# Reshaping a minibinder's interface with a bacterial acetyltransferase

The starting design is a 71-residue, three-helix minibinder set against a bacterial acetyltransferase. All structures and binding changes here come from a computational model, and none is measured.

Target sequence: MKIVEIKDRNSVLIERLVNVWEDSLRATHLFLSDLEIENIKKYVQQALYDVSNLIVLKDEKGNIQAFMGIEGQKLDMLFVSSKEQNKGLGKKLVCYGITKYSINELCVNEQNPLAKGFYEHVGFRVYKRSDSDEQGNPYPILYMKLAQIGD

Starting binder: DSELEEEFREKLKEFLEELEELSKTDPKKYRRIIRILMRRLGNVYVGDSDEDEEIEGFIRIFSSLLEIIEQ

Modelled complex:
Amino acid sequence: MKIVEIKDRNSVLIERLVNVWEDSLRATHLFLSDLEIENIKKYVQQALYDVSNLIVLKDEKGNIQAFMGIEGQKLDMLFVSSKEQNKGLGKKLVCYGITKYSINELCVNEQNPLAKGFYEHVGFRVYKRSDSDEQGNPYPILYMKLAQIGD
Amino acid sequence: DSELEEEFREKLKEFLEELEELSKTDPKKYRRIIRILMRRLGNVYVGDSDEDEEIEGFIRIFSSLLEIIEQ
Repeated sequence: MKIVEIKDRNSVLIERLVNVWEDSLRATHLFLSDLEIENIKKYVQQALYDVSNLIVLKDEKGNIQAFMGIEGQKLDMLFVSSKEQNKGLGKKLVCYGITKYSINELCVNEQNPLAKGFYEHVGFRVYKRSDSDEQGNPYPILYMKLAQIGD
Repeated sequence: DSELEEEFREKLKEFLEELEELSKTDPKKYRRIIRILMRRLGNVYVGDSDEDEEIEGFIRIFSSLLEIIEQ
């Protein structure tokens, strides 16, 4: 497994990352139709062109198995291919981001306790919770930061 | 369930239509919205969550983003 920052975001590479995103999304959200995924896909492509740092994890054959997007010191996105989930690739990639890009914060949906647990296992702790947005919609966000030594 | 899936499809269609219009009228806000979308989609590992709860989660994501667009 090799971790590389993408320096040239050509259309072939972005399409490969969109395929990883699609594979991950389909494996966890079986109700999504092909048309719905296609309709979201162009916005995913644009987000991948726009994120400040884009880092990929490749296997020995050069296939991309995971990627992350970083904005400043914030982990903005993390996707792992469905067949490689729960094999430690997500942790490996995030730890690389901590070491090389000084990632120290992120947020997760409170409705996803497995994601919260994953980031806690990596070393993040919840430091802030938004109960709802200002319009009163119950959409809680957990803000997490990297725990310091001695916490 | 088919009623919940229909609500999801309608909400997604509404969101995508508003997002496309936003891309033309306020590109800076548009880029902010797609980043929030990716963040909420990109940190999702739901494991063994109930399918109806997952569909409701997506409806809430799109509804919340629609409200931000309207602000």

The binder's first helix lies along the target helix bearing Glu36, Asn39 and Tyr43. Its second runs from target Tyr43 past Phe79 toward Asn112, and its third touches target Phe31 and Tyr139. Each variant carries substitutions made in the running best, initially this starting binder.

## Leu16His/Arg40Ser

Binder Leu16 rests against target Asn39 and Tyr43, and binder Arg40 against target Tyr139. As a result of Leu16His/Arg40Ser, predicted affinity decreases. The histidine hydrogen-bonds to target Tyr43, while the serine only grazes target Pro138. The new bond may not repay the lost packing.

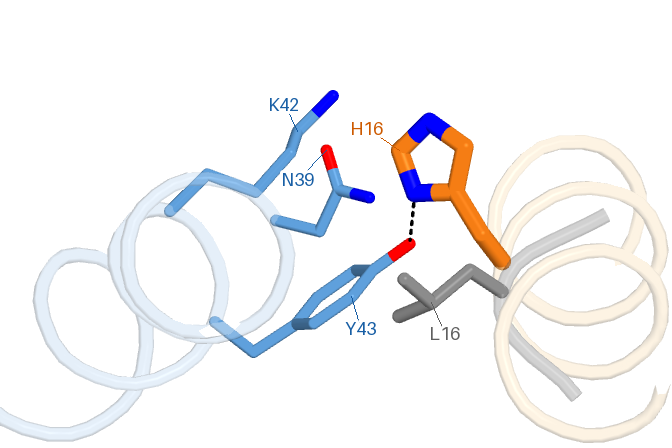
Leu16His, with the old side chain gray, the new one orange, and target Asn39, Lys42 and Tyr43 blue. The close-ups each come from a single predicted structure, whose polar contacts are dashed; the text goes by what most predictions agree on, which may be fewer bonds.

## Leu16Ile/Glu54Leu

Binder Leu16 contacts target Asn39 and Tyr43, while binder Glu54 skims target Thr28, His29 and Phe31. This variant is predicted to bind worse. The model finds no reliable placement for it, so contacts cannot explain why.

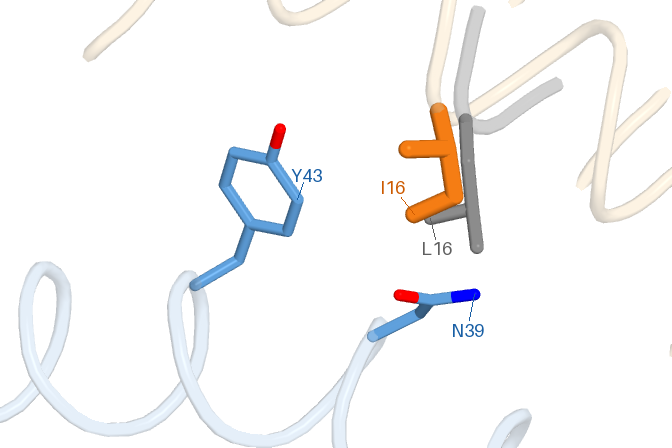
Leu16Ile beside target Asn39 and Tyr43.

## Glu20Gly/Leu41Tyr

Binder Glu20 forms a salt bridge with target Lys42 and a hydrogen bond to Tyr43. Binder Leu41 brushes target Trp21, Ile40 and Phe79. The variant is expected to bind less strongly. Its pose is uncertain, though glycine generally destabilizes helices and tyrosine needs more room than leucine.

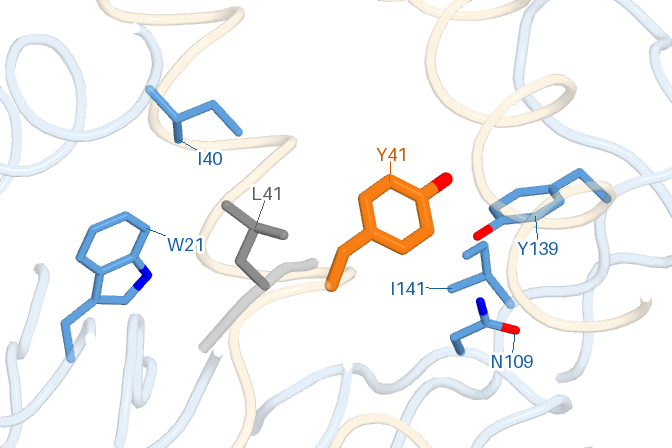
Leu41Tyr with target Trp21, Ile40 and Tyr139.

## Ile34Val/Arg39Tyr

Binder Ile34 touches target Tyr43, Gln46 and Ala47. Binder Arg39 meets target Cys107 and pairs with Asp76, close to the like-charged Lys74. With Ile34Val/Arg39Tyr, the modelled complex seems about as tightly bound. Valine retains target Ala47, and tyrosine lies against target Cys107 and Ile141. New packing and relief from repulsion may offset lost salt bridges. The starting design remains the running best.

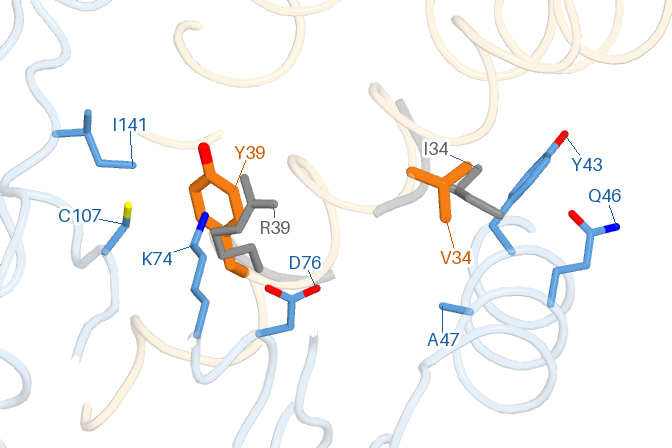
Ile34Val/Arg39Tyr among target Tyr43, Ala47, Asp76, Cys107 and Ile141.

## Glu20Thr/Phe58Leu

Binder Glu20 engages target Lys42 and Tyr43, and binder Phe58 leans on target His29 and Phe31. Glu20Thr/Phe58Leu is predicted to impair binding. Threonine keeps the hydrogen bond but not the salt bridge, and leucine scarcely reaches target Phe31. Either loss could be responsible.

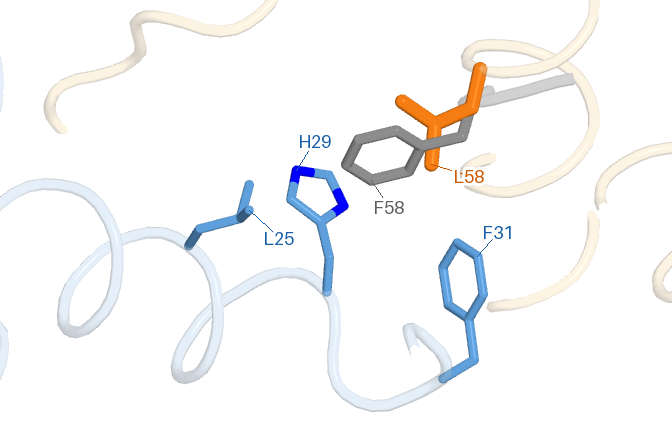
Phe58Leu near target Leu25, His29 and Phe31.

## Gly42Tyr/Asp48Trp

Binder Gly42 lightly touches target Leu78 and Phe79, while the binder's loop residue Asp48 has no lasting partner. With these substitutions, computed affinity falls. Tryptophan reaches target Asn109, Gln111 and Asn112, but tyrosine makes only glancing contacts. Packing lost elsewhere suggests that the added bulk disturbs the fit.

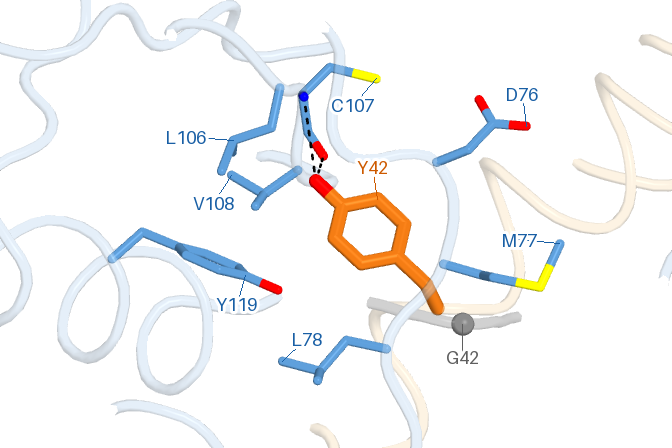
Gly42Tyr near target Asp76, Met77 and Leu78.

## Asn43Glu/Glu54Gln

Binder Asn43 touches target Val108 and hydrogen-bonds with Cys107 and Asn112. Binder Glu54 skims target Thr28, His29 and Phe31. The Asn43Glu/Glu54Gln variant is predicted to bind better and becomes the running best.

The new glutamate keeps only the target Val108 contact, while the glutamine bonds to the backbone of target Thr28 and rests on Phe31. Its amide can donate a hydrogen bond to a backbone carbonyl, as a carboxylate cannot. That may explain the gain, although neither substitution is tested alone.

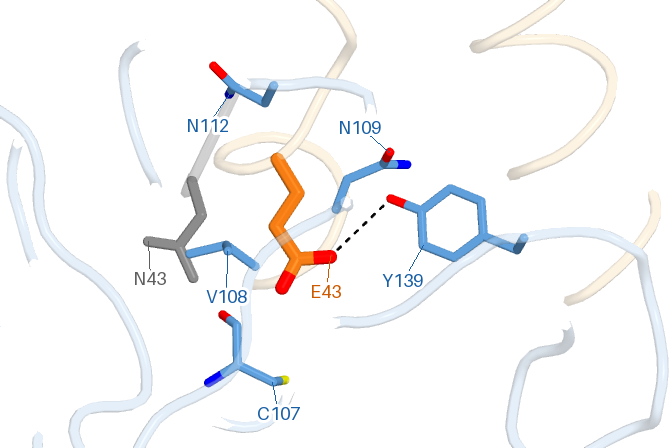
Asn43Glu near target Cys107, Val108 and Asn112, with the old binder laid onto the new pose.

## Leu16Val/Glu67Asp

Binder Leu16 sits against target Asn39 and Tyr43, and binder Glu67 grazes target Asn137. This variant is expected to bind less strongly. Valine loses target Tyr43, aspartate finds no steady partner, and the binder shifts. The shorter valine may support the first helix less well.

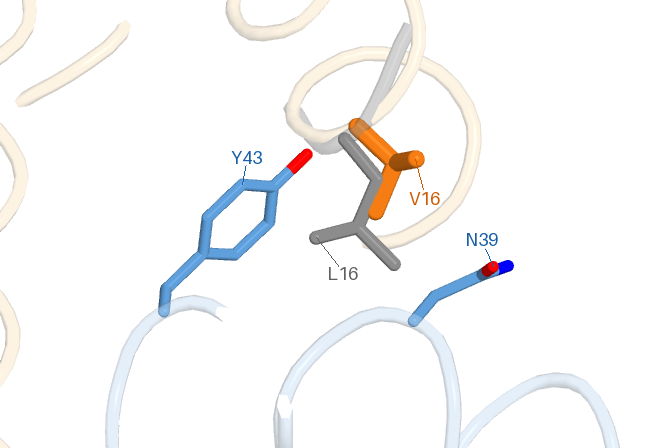
Leu16Val beside target Asn39 and Tyr43, with the old binder overlaid on the new pose.

## Leu19Ile/Leu41Tyr

Binder Leu19 touches target Tyr43, and in the running best binder Leu41 rests on target Trp21. With Leu19Ile/Leu41Tyr, the modelled complex seems far more loosely bound. No dependable pose emerges, so the cause remains open.

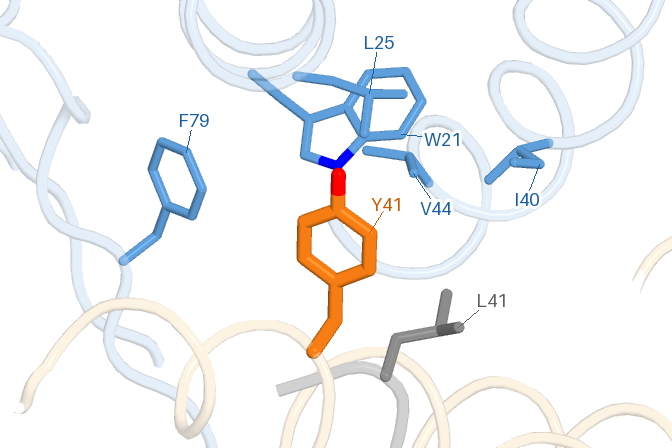
Leu41Tyr among target Trp21, Leu25 and Phe79.

## Leu16Ile/Glu20Phe

Binder Leu16 and Glu20 together hold target Asn39, Lys42 and Tyr43. Leu16Ile/Glu20Phe is predicted to impair binding severely. The pose shifts, isoleucine keeps only target Asn39, and phenylalanine hardly meets target Tyr43. Losing packing and polar bonds together plausibly unseats the first helix.

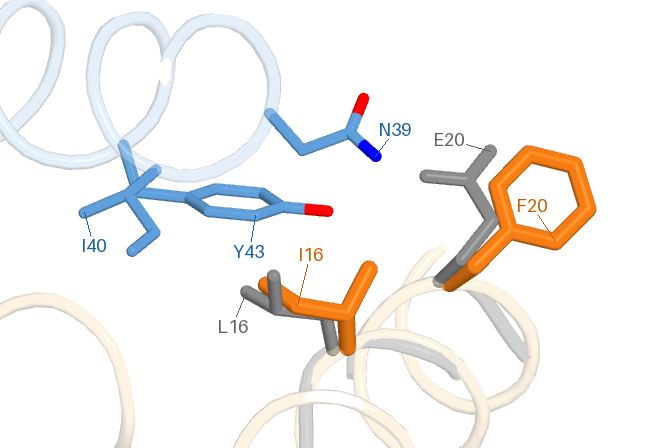
Leu16Ile/Glu20Phe near target Asn39, Ile40 and Tyr43, with the old binder overlaid on the new pose.

## Leu16Tyr/Ile55Val

Binder Leu16 contacts target Asn39 and Tyr43, and binder Ile55 contacts target Phe31. As a result of Leu16Tyr/Ile55Val, predicted affinity decreases. Both positions keep their partners, and tyrosine adds bonds to the target backbone at Glu36 and Ile40. However, binder Phe8, Leu12 and Glu20 lose contacts, perhaps displaced by the larger ring.

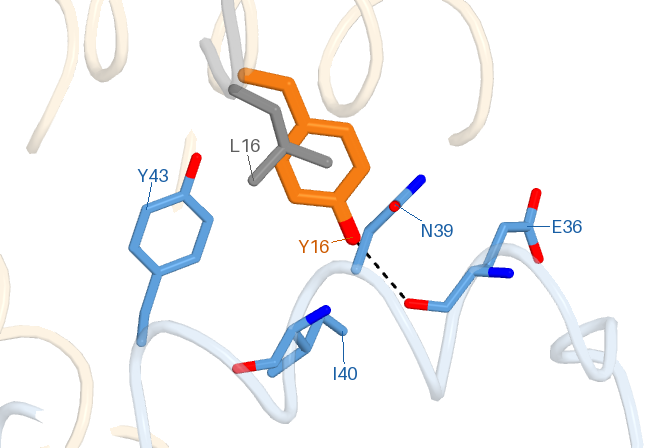
Leu16Tyr with target Glu36, Asn39, Ile40 and Tyr43.

## Leu41Tyr/Glu67Ser

Binder Leu41 lies against target Trp21, while binder Glu67 brushes target Asn137. The prediction for this variant is much worse binding. Tyrosine contacts target Trp21, Leu25 and Phe79, and serine stays peripheral. Extra contact need not help: this hydrophobic patch may tolerate the tyrosine's bulk or hydroxyl poorly.

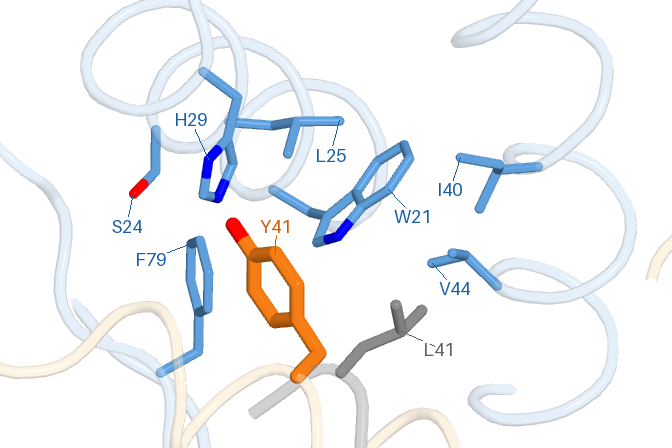
Leu41Tyr surrounded by target Trp21, Leu25, Ile40 and Phe79.

## Leu16Val/Leu19Tyr

Both binder leucines touch target Tyr43, and Leu16 also meets target Asn39. The variant is expected to bind less strongly. The replacements keep those contacts, but binder Glu20 loses its salt bridge and hydrogen bond, suggesting that a neighbor pays the cost.

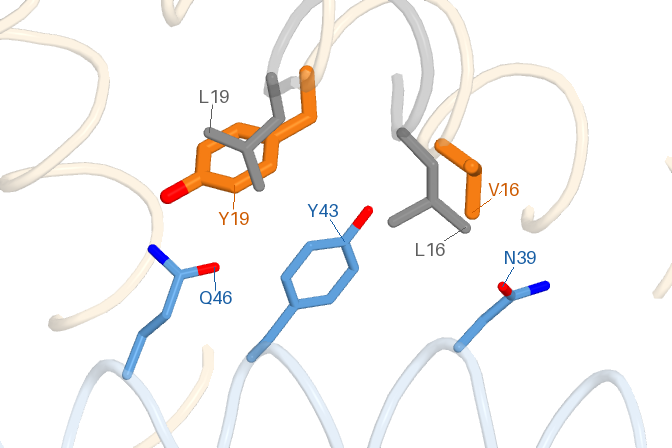
Leu16Val/Leu19Tyr beside target Asn39, Tyr43 and Gln46.

## Glu5Arg/Tyr45Gln

Binder Glu5 has no steady target contact, and binder Tyr45 now only grazes target Asn112. With Glu5Arg/Tyr45Gln, the modelled complex seems far more tightly bound, and both substitutions join the running best.

Arginine lies against target Phe31. Glutamine meets target Phe79 and hydrogen-bonds to the backbone of Leu78 and Val80. An amide both donates and accepts hydrogen bonds, which probably suits this strand, though the arginine may share the credit.

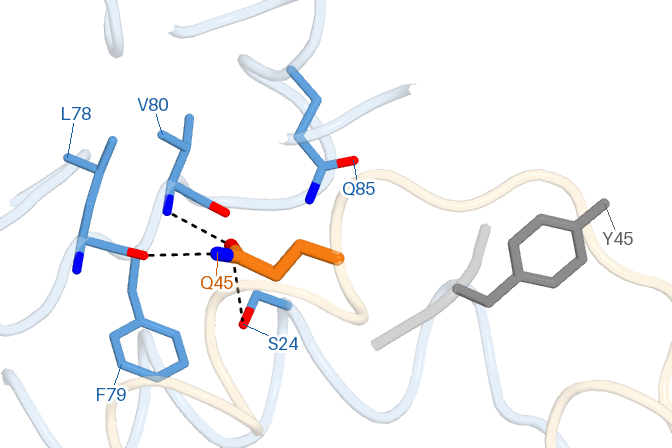
Tyr45Gln near target Leu78, Phe79 and Val80, with the old binder laid onto the new pose.

## Arg39Leu/Phe58Asn

Binder Arg39 touches target Cys107, and binder Phe58 covers target His29 and Phe31. Arg39Leu/Phe58Asn is predicted to impair binding greatly. Leucine preserves its position's contact, but asparagine trades both aromatic partners for target Leu30. Lost ring packing is a likely contributor.

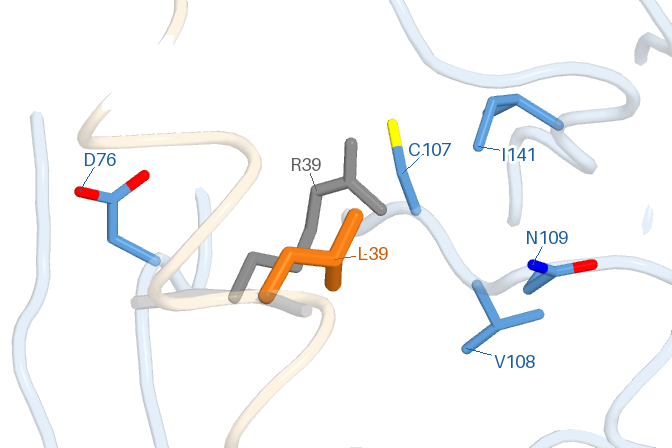
Arg39Leu near target Asp76, Cys107 and Ile141.

## Phe8Val/Leu19Ala

Binder Phe8 nestles against target Phe31, Leu32 and Glu36, and binder Leu19 against target Tyr43. With these substitutions, computed affinity drops sharply. Alanine still touches its partner, whereas valine has no lasting contact and is probably too short to replace the ring.

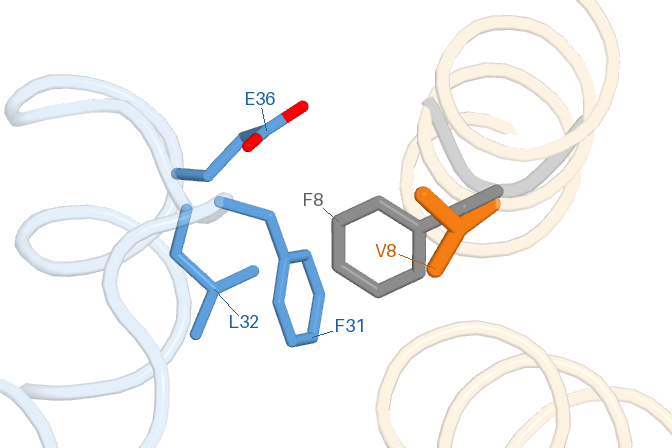
Phe8Val with target Phe31, Leu32 and Glu36.

## Arg32Ser/Phe58Arg

Binder Arg32 rests on target Gln135, and binder Phe58 on target His29 and Phe31. This variant is predicted to bind far worse. Serine makes only faint contacts, while the new arginine meets target Leu25 and bonds to Thr28 in a shifted pose. These contacts apparently cannot replace the aromatic packing.

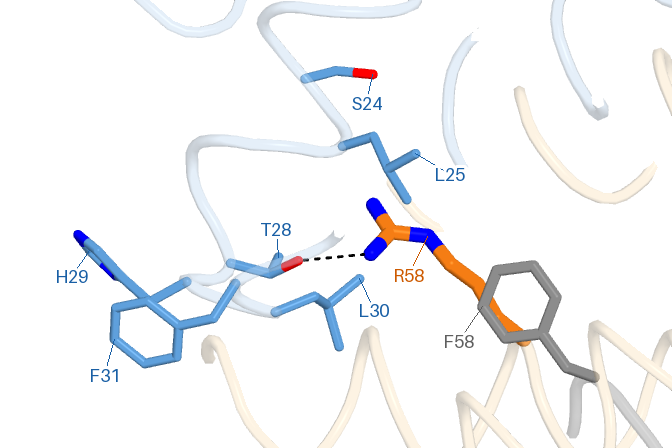
Phe58Arg among target Leu25, Thr28, His29 and Phe31.

## Arg40Gln/Val46Phe

Binder Arg40 touches and hydrogen-bonds to target Tyr139, while binder Val46 now contacts target Leu114 and Ala115. The Arg40Gln/Val46Phe variant is expected to bind more strongly and becomes the running best.

Glutamine bonds to target Asn109 and touches Pro138. Phenylalanine keeps the valine's partners and also reaches target Phe118. Fuller hydrophobic coverage and new hydrogen bonds nearby may both contribute.

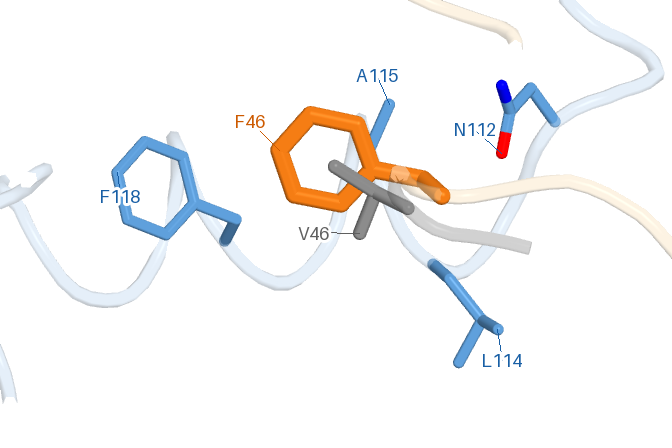
Val46Phe beside target Asn112, Leu114, Ala115 and Phe118.

## What this target wants from a binder

The best design overall carries Glu5Arg/Arg40Gln/Asn43Glu/Tyr45Gln/Val46Phe/Glu54Gln. It is predicted to bind far better than the start, with a confidently modelled interface.

Final binder: DSELREEFREKLKEFLEELEELSKTDPKKYRRIIRILMRQLGEVQFGDSDEDEQIEGFIRIFSSLLEIIEQ

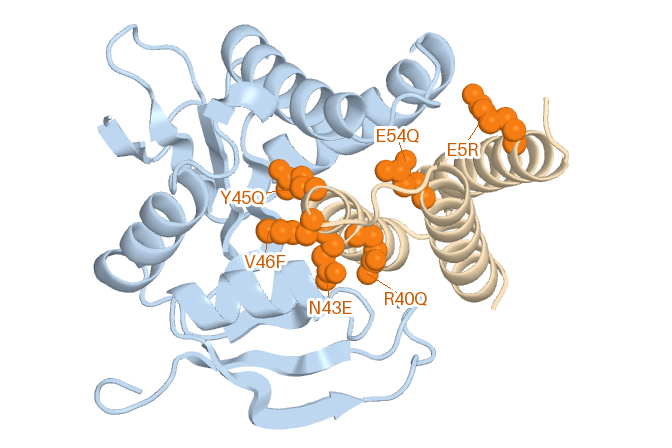
The final complex, with the target pale blue, the binder pale orange and the substituted side chains as orange spheres.

The predictions favor aromatic rings at binder positions 8 and 58, around target Phe31. They also favor keeping binder Leu16, Leu19 and Glu20 along target Tyr43, and the aliphatic binder Leu41 against target Trp21 and Phe79. Binder Met38 also contacts target Phe79 but is never varied.

The predicted gains accompany well-placed amides: binder Gln45 at the target's Leu78 and Val80 backbone, binder Gln54 at target Thr28, and binder Gln40 at target Asn109. Alongside them, binder Phe46 covers the hydrophobic patch at target Phe118. In the final model, binder Arg5 forms a salt bridge with target Glu36, and binder Glu43 bonds to target Asn109 and Asn112.

The predictions disfavor removing either original anchoring ring, replacing binder Leu16 or Glu20, and putting tyrosine at binder position 41. Because substitutions come in pairs, these preferences are firmest where they recur with different partners.